# Editing a nanobody against a phage head-tail connector protein

The binder covered a largely helical surface of a phage gp6-like head-tail connector protein, where aromatic side chains lay among acidic and basic ones. Every statement about structures and binding here came from computational prediction rather than measurement.

Target sequence: MDEQTLQQLLSDLKDRLRITWNEEDEYLKKLIQRSETYLSELTNASFDFSKEEWPKEILLERCRYVYNNAGDEFERNFQHELSRLILHVAIGKVGVIRGGETVSGDVQ

Starting nanobody: EVQLVESGGGLVQAGESLRLSCAASGSLSSIFLMGWYRQPPGKQREGVAAIKSSGRISYAESVKGRFAISKANAKNTVYLQMNSLRPEDTAVYYCKVIDDDNVYWGQGTQVTVSS

Modelled complex:
């Protein structure tokens, strides 16, 4: 993901975690990137997190769960939502990045 | 499983010193940050001091020159030397360790500074 999107996600994550101190920023960026990889491997797709709110919310919640040492609980609690995301990506209902360009998720 | 155990808190008078210790039990992966946070009565938890893996040390502005953070590398132990304590330093103090995989918090130790 580009640096602007990463900085926006970092700000959103810090708000979600109620972190006001910058000393954890490098770790939080790593956590965001790892959660991006998690979703990419799960869905076999890449997302524009500045545009796609549903993947963005799932990414931020994954970050929150892992930050709180609850990564295994994330999968249990989000199993149905992750399955639904996988399906919607596969049928073209969620925008994904192909060859550096966003492909619309509203393909008929 | 990793546990963090803080010690060294207590009741002291303004101007006195305390030394907090935090020992990690269990196996940590590569440590990213070891630090101290505090929650004053009725306020949000705030950062106090941290050591990064690079060796860089940071302090909250309110404690610079009075507090010193250090670590014992072989023991996965972090210390906070608190000098010239003030009533506004009264808080529950928490140890925090971030390793490559996880974020760990201690249970907290109360520090009370009377005037």

Residues were numbered sequentially along each chain, not by an antibody scheme. Initially, the binder's CDR2 residues Lys52, Arg56 and Ser58 surrounded the target's Glu23, while Ala50 lay against target Trp21. Framework Tyr37 and CDR3 Lys96 engaged target Glu24, and other CDR3 residues reached the target's Tyr27, Lys30, Arg34, Tyr67 and Asn69.

Each step edited the template, meaning the best binder so far, and was compared with it.

## Step 1. Positions 32 and 103

F32W/V103I was predicted to bind far more weakly than the template. In CDR1, Phe32 had rested on the target's Glu26 and Tyr27, while CDR3 Val103 lay against target Tyr27 and Tyr67. Both replacements were larger and may have crowded this surface, but no reliable complex emerged to show it.

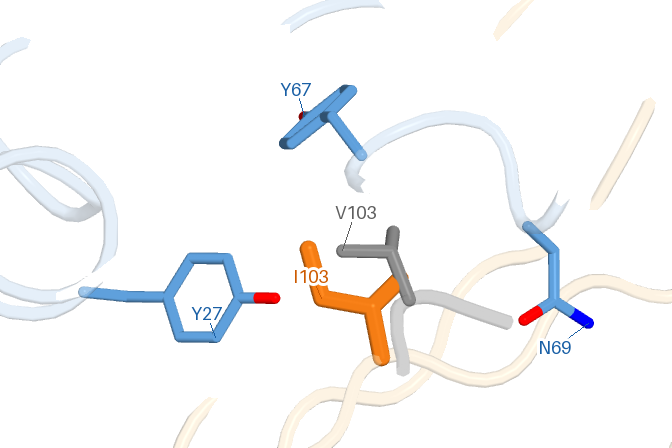
V103I beside target Tyr27, Tyr67 and Asn69, with the old side chain gray, the new one orange and target residues blue. These views use one predicted model apiece and draw its polar contacts as dashes; a bond that most other predictions lack is treated as absent in the text.

## Step 2. Positions 58, 98 and 103

The S58R/I98N/V103H variant bound the target better in the prediction and became the template. Arg58 replaced serine's hydrogen bond to target Glu23 with a salt bridge and lay against target Trp21. His103 kept valine's packing on target Tyr27 and Tyr67, while hydrogen bonding to Tyr27 and the Tyr67 backbone. Asn98 largely gave up isoleucine's contact with target Glu24 and Tyr27.

Elsewhere, the binder's Glu46 and Gly47 reached target Arg18, and Asp101 paired with target Lys30. The binder's Phe32 lost its packing, and Lys96 its hydrogen bond to target Tyr67. This step could not apportion credit among the edits.

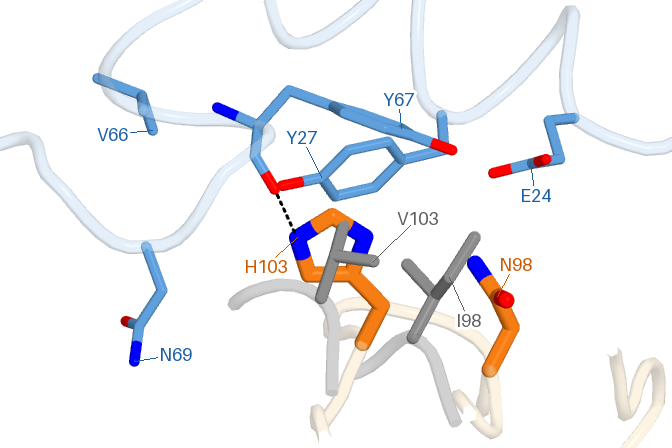
V103H and I98N near target Glu24, Tyr27, Tyr67 and Asn69.

## Step 3. Positions 57, 58 and 103

With I57T/R58A/H103V, predicted affinity fell sharply, and the binder found no dependable placement. Ile57 in CDR2 had made no steady contact. However, Ala58 could not pair with target Glu23, and Val103 lacked histidine's hydrogen-bonding ring, so either loss may have mattered.

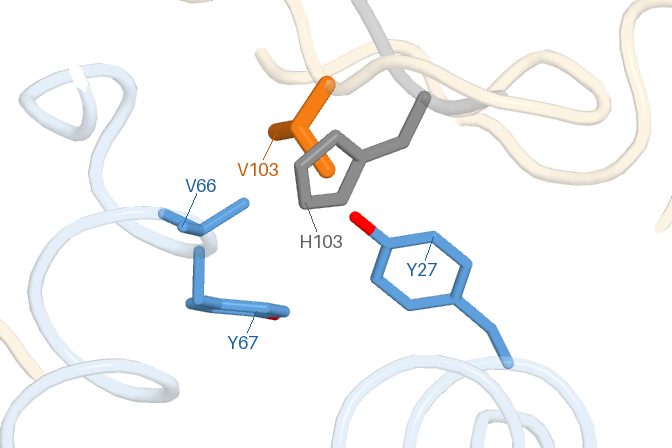
H103V beside target Tyr27, Val66 and Tyr67.

## Step 4. Positions 56, 59 and 102

With R56Y/Y59L/N102H, the binder was expected to bind much less tightly. No convincing complex formed. Tyr59 in CDR2 and Asn102 in CDR3 had only grazed the target, whereas Arg56 had formed a salt bridge with its Glu23. Losing that charge was a plausible but unisolated cause.

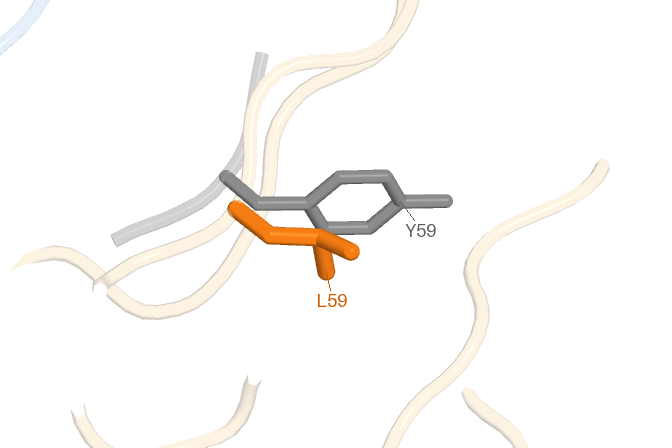
Y59L, with no target residue close enough to be drawn.

## Step 5. Positions 58, 98 and 103

With R58S/N98V/H103V, the modelled binder held the target far less firmly, and its placement was uncertain. Valine restored hydrophobic character at position 98, near target Glu24 and Tyr27, but apparently could not compensate for removing Arg58 and His103.

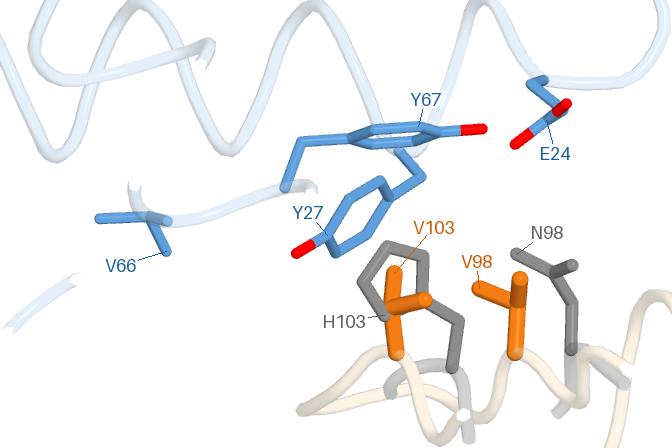
H103V and N98V near target Glu24, Tyr27 and Tyr67.

## Step 6. Position 28

After L28I, predicted affinity was higher, and the edit entered the template. Neither leucine nor isoleucine at this CDR1 position touched the target steadily, so contacts did not explain the gain.

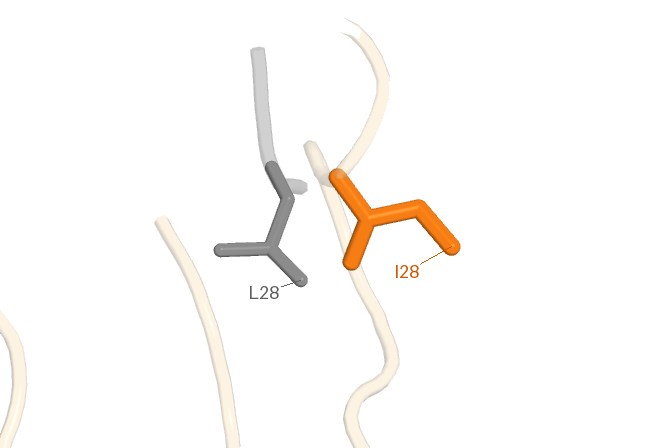
L28I, with no target residue near enough to be drawn.

## Step 7. Positions 50 and 101

A50N/D101N was much weaker than the template in the prediction. Asn50 still lay against target Trp21, but placed a polar amide where a methyl group had been. Asn101 traded a salt bridge with target Lys30 for a hydrogen bond, and its backbone bonded to target Arg34. Either the added polarity or the lost charge could have been costly.

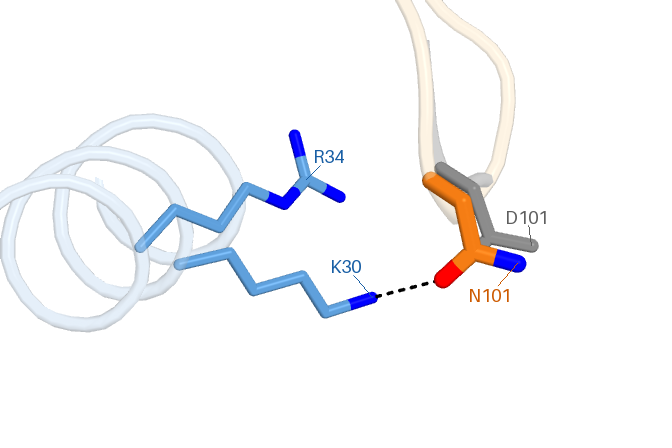
D101N beside target Lys30 and Arg34.

## Step 8. Position 32

The F32R variant was predicted to bind far worse. Phe32 by now only brushed target Glu23, and arginine made no lasting contact despite that nearby acid. The binder's Lys96 regained its hydrogen bond to target Tyr67. These changes did not account for the loss; the phenyl ring may have supported CDR1 itself.

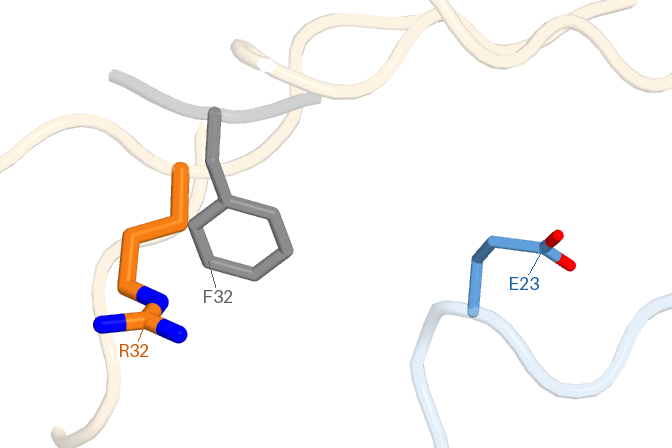
F32R near target Glu23.

## Step 9. Positions 33, 58 and 100

With L33E/R58G/D100N, computed affinity dropped steeply, leaving no trustworthy complex. Leu33 in CDR1 had packed against the target's Glu23 and Glu24, which would probably repel a glutamate. Gly58 also removed a salt bridge to target Glu23. Asp100 had bonded to target Lys30 through its backbone, which asparagine could in principle still do.

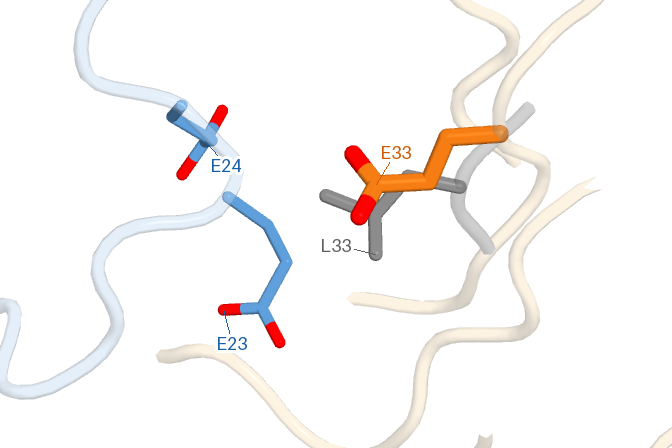
L33E beside target Glu23 and Glu24.

## Step 10. Positions 33, 98 and 101

With L33I/N98D/D101N, much looser binding was expected, and no reliable arrangement appeared. Ile33 changed the shape presented to target Glu23 and Glu24, Asp98 brought negative charge near that Glu24, and Asn101 removed the charge facing target Lys30. Their effects could not be separated.

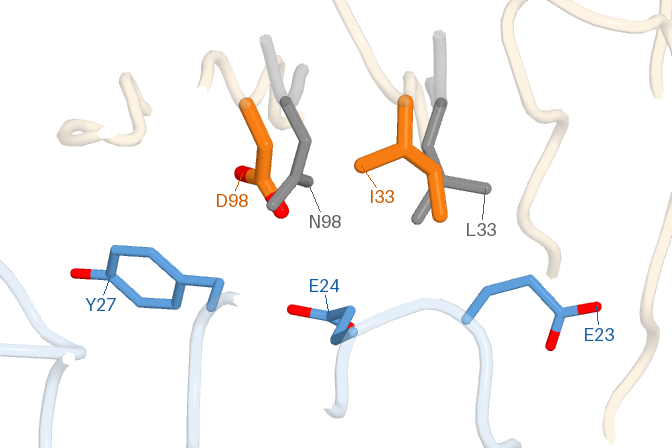
L33I and N98D near target Glu23, Glu24 and Tyr27.

## Step 11. Positions 58 and 103

With R58S/H103V, the binder's predicted hold was far less firm, with no settled placement. Both positions had reverted to their starting residues while Asn98 stayed. This suggested that the template depended on Arg58 at target Glu23, His103 at the target's tyrosines, or both.

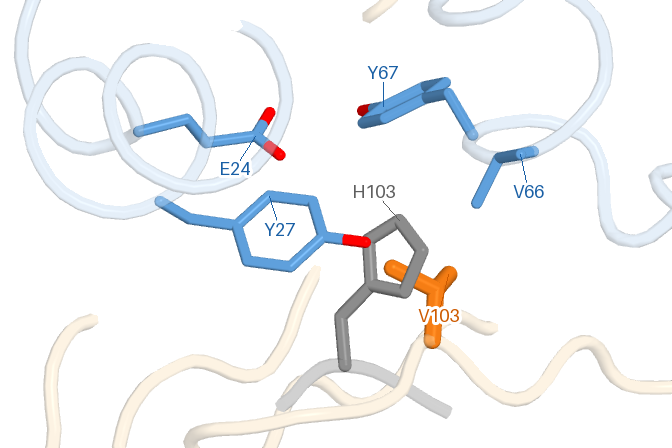
H103V near target Glu24, Tyr27 and Tyr67.

## Step 12. Positions 33 and 101

After L33F/D101E, modelled affinity was much lower. Phe33 kept leucine's contacts and also reached target Trp21, while the binder's Tyr37 and Trp105 gained contacts with target Tyr67 and Asn69, respectively. Glu101, although still acidic, lost the salt bridge to target Lys30 and merely skimmed target Arg34. Either larger side chain may have disturbed the fit.

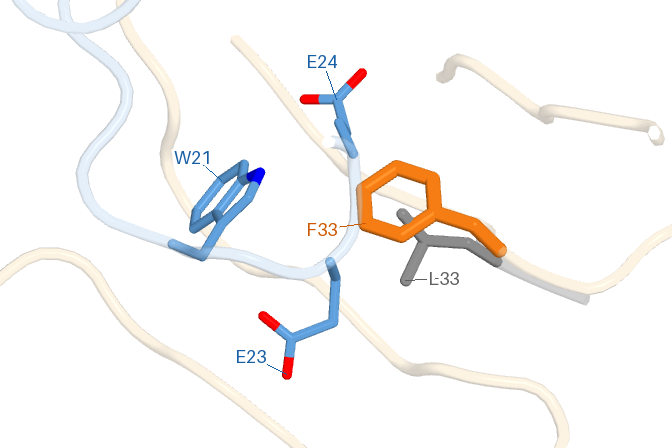
L33F beside target Trp21, Glu23 and Glu24.

## Step 13. Position 103

H103V alone was predicted to be far weaker than the template and gave no credible complex. Valine had packed on target Tyr27 and Tyr67 in the starting design, but its side chain could not hydrogen bond. The template therefore appeared to need histidine's combination of packing and polar contacts.

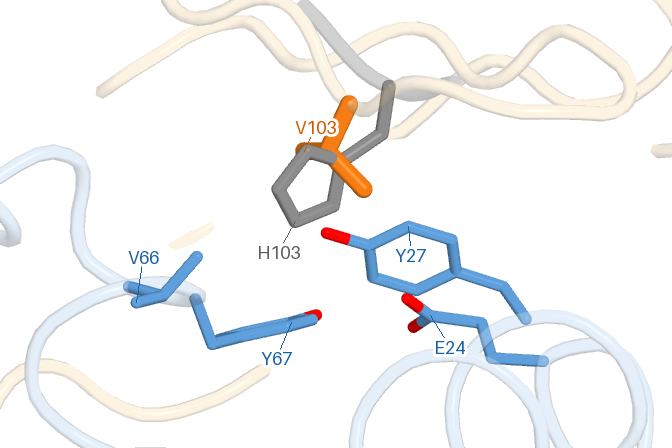
H103V with target Glu24, Tyr27, Val66 and Tyr67.

## Step 14. Positions 56, 58 and 103

The R56K/R58M/H103Y variant bound far worse in the model. Lys56 preserved a salt bridge to target Glu23, while Met58 packed on target Trp21 and Glu23 without one. Tyr103 touched target Tyr27 but lost histidine's hydrogen bonds and its contact with target Tyr67. The binder's Leu33 also left target Glu23, although Lys96 and Trp105 gained contacts. Packing apparently could not replace the lost polar interactions.

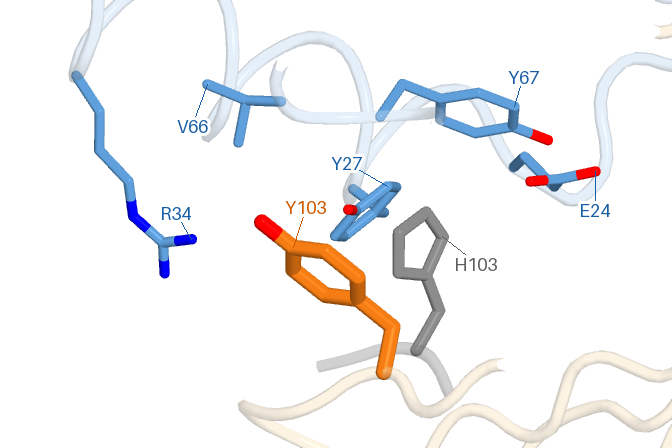
H103Y near target Tyr27, Arg34 and Tyr67.

## Step 15. Position 33

With L33V, predicted affinity decreased greatly, and no dependable complex remained. Shorter and branched closer to the backbone, valine probably could not reproduce leucine's fit against target Glu23 and Glu24.

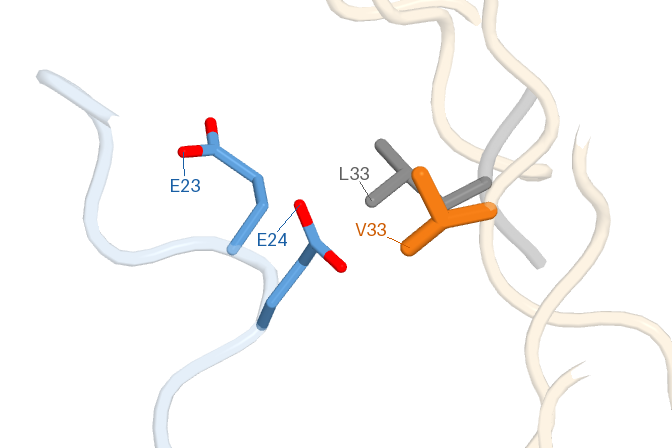
L33V beside target Glu23 and Glu24.

## Step 16. Position 58

With R58S alone, the binder was expected to bind far less tightly. Serine still touched target Trp21 but offered target Glu23 only a hydrogen bond, and the binder's Asp100 lost its backbone bond to target Lys30. Arginine's charge and reach thus seemed important.

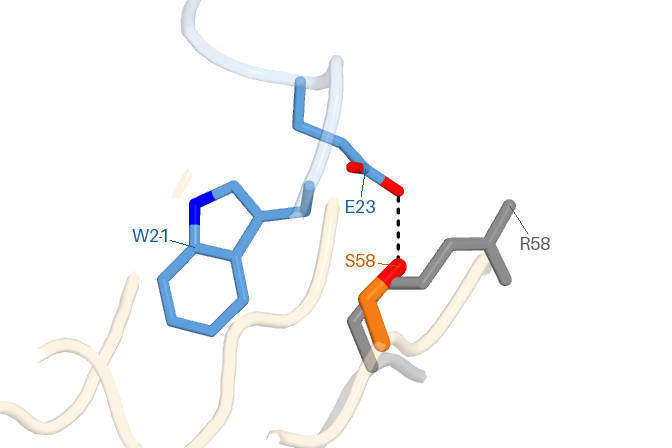
R58S beside target Trp21 and Glu23.

## Step 17. Positions 57 and 102

With I57A/N102S, the binder held the target more firmly in the prediction, and both edits joined the template. Position 57 still made no steady contact, Ser102 grazed target Tyr27 as asparagine had, and the binder's Asp100 lost its backbone bond to target Lys30. The contacts left the improvement unexplained.

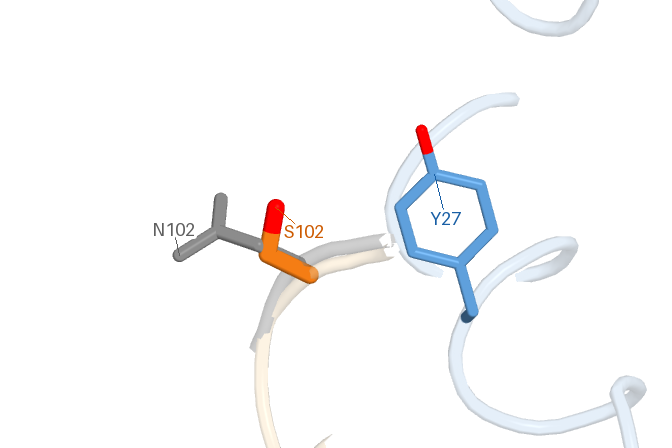
N102S near target Tyr27.

## Step 18. Position 50

After A50K, computed affinity was far lower, and the binder could not be placed reliably. Alanine had fitted against target Trp21, where a long, charged lysine probably lacked room. The earlier variant carrying Asn50 was also consistent with a preference for a small nonpolar residue.

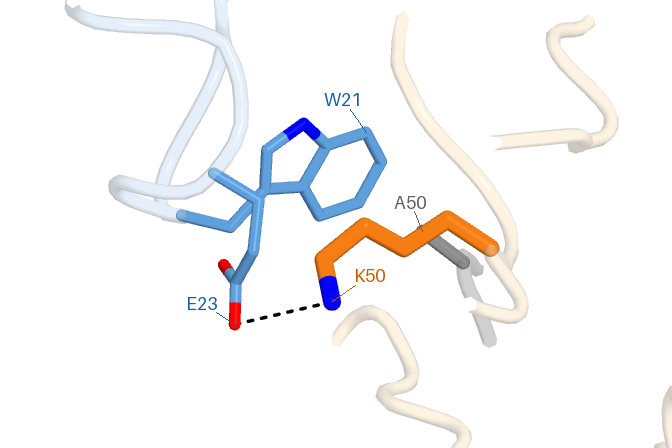
A50K beside target Trp21 and Glu23.

## Step 19. Position 96

K96R was predicted to be much weaker than the template. Arginine kept the salt bridge to target Glu24, and both it and the binder's Tyr37 gained packing and hydrogen bonding at target Tyr67. Tyr37 also reached target Ile19. However, the binder's His103 lost its hold on Tyr67, suggesting that the bulkier arginine displaced a more valuable interaction.

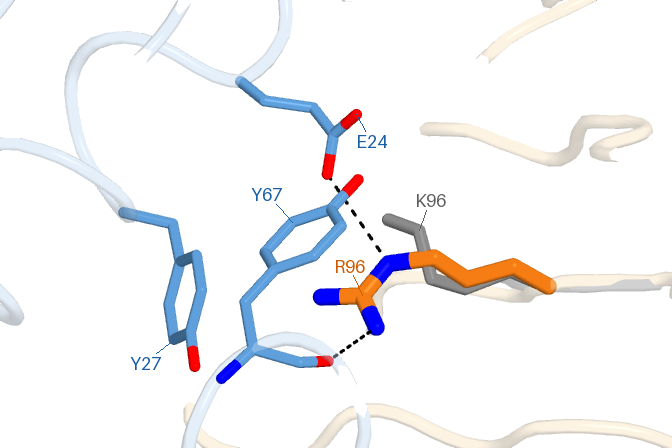
K96R near target Glu24, Tyr27 and Tyr67.

## What the predictions favored

The best design came from step 17 and carried L28I/I57A/S58R/I98N/N102S/V103H. It was predicted to bind far better than the starting nanobody, with a confidently modelled interface.

Final nanobody: EVQLVESGGGLVQAGESLRLSCAASGSISSIFLMGWYRQPPGKQREGVAAIKSSGRARYAESVKGRFAISKANAKNTVYLQMNSLRPEDTAVYYCKVNDDDSHYWGQGTQVTVSS

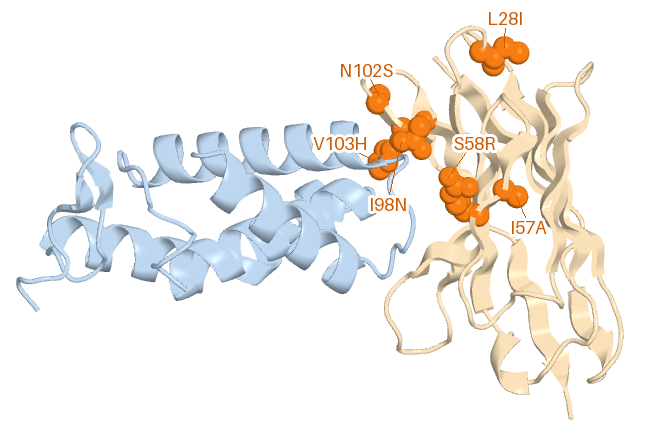
The final complex, with the target pale blue, the binder pale orange and side chains differing from the start as orange spheres.

The predictions favored positive charge at the target's acidic pair: arginine at binder position 58 for Glu23, and lysine at 96 for Glu24. Binder Leu33 packed against both acids, and the small Ala50 suited target Trp21. At position 103, histidine best served the target's Tyr27 and Tyr67, apparently by packing and hydrogen bonding together.

Framework residues, never edited, completed the interface. Binder Tyr37 met target Trp21 and Glu24, Gln44 met target Arg64, Glu46 and Gly47 held target Arg18, and Trp105 engaged target Tyr67.

The predictions disfavored shortening Leu33 or Arg58, placing lysine at 50, putting arginine at 32 or 96, and returning to valine at 103. Replacing Asp101 also fared poorly, though it was never tested alone. Additional contacts did not ensure better predicted binding when they came at the expense of His103 or a salt bridge.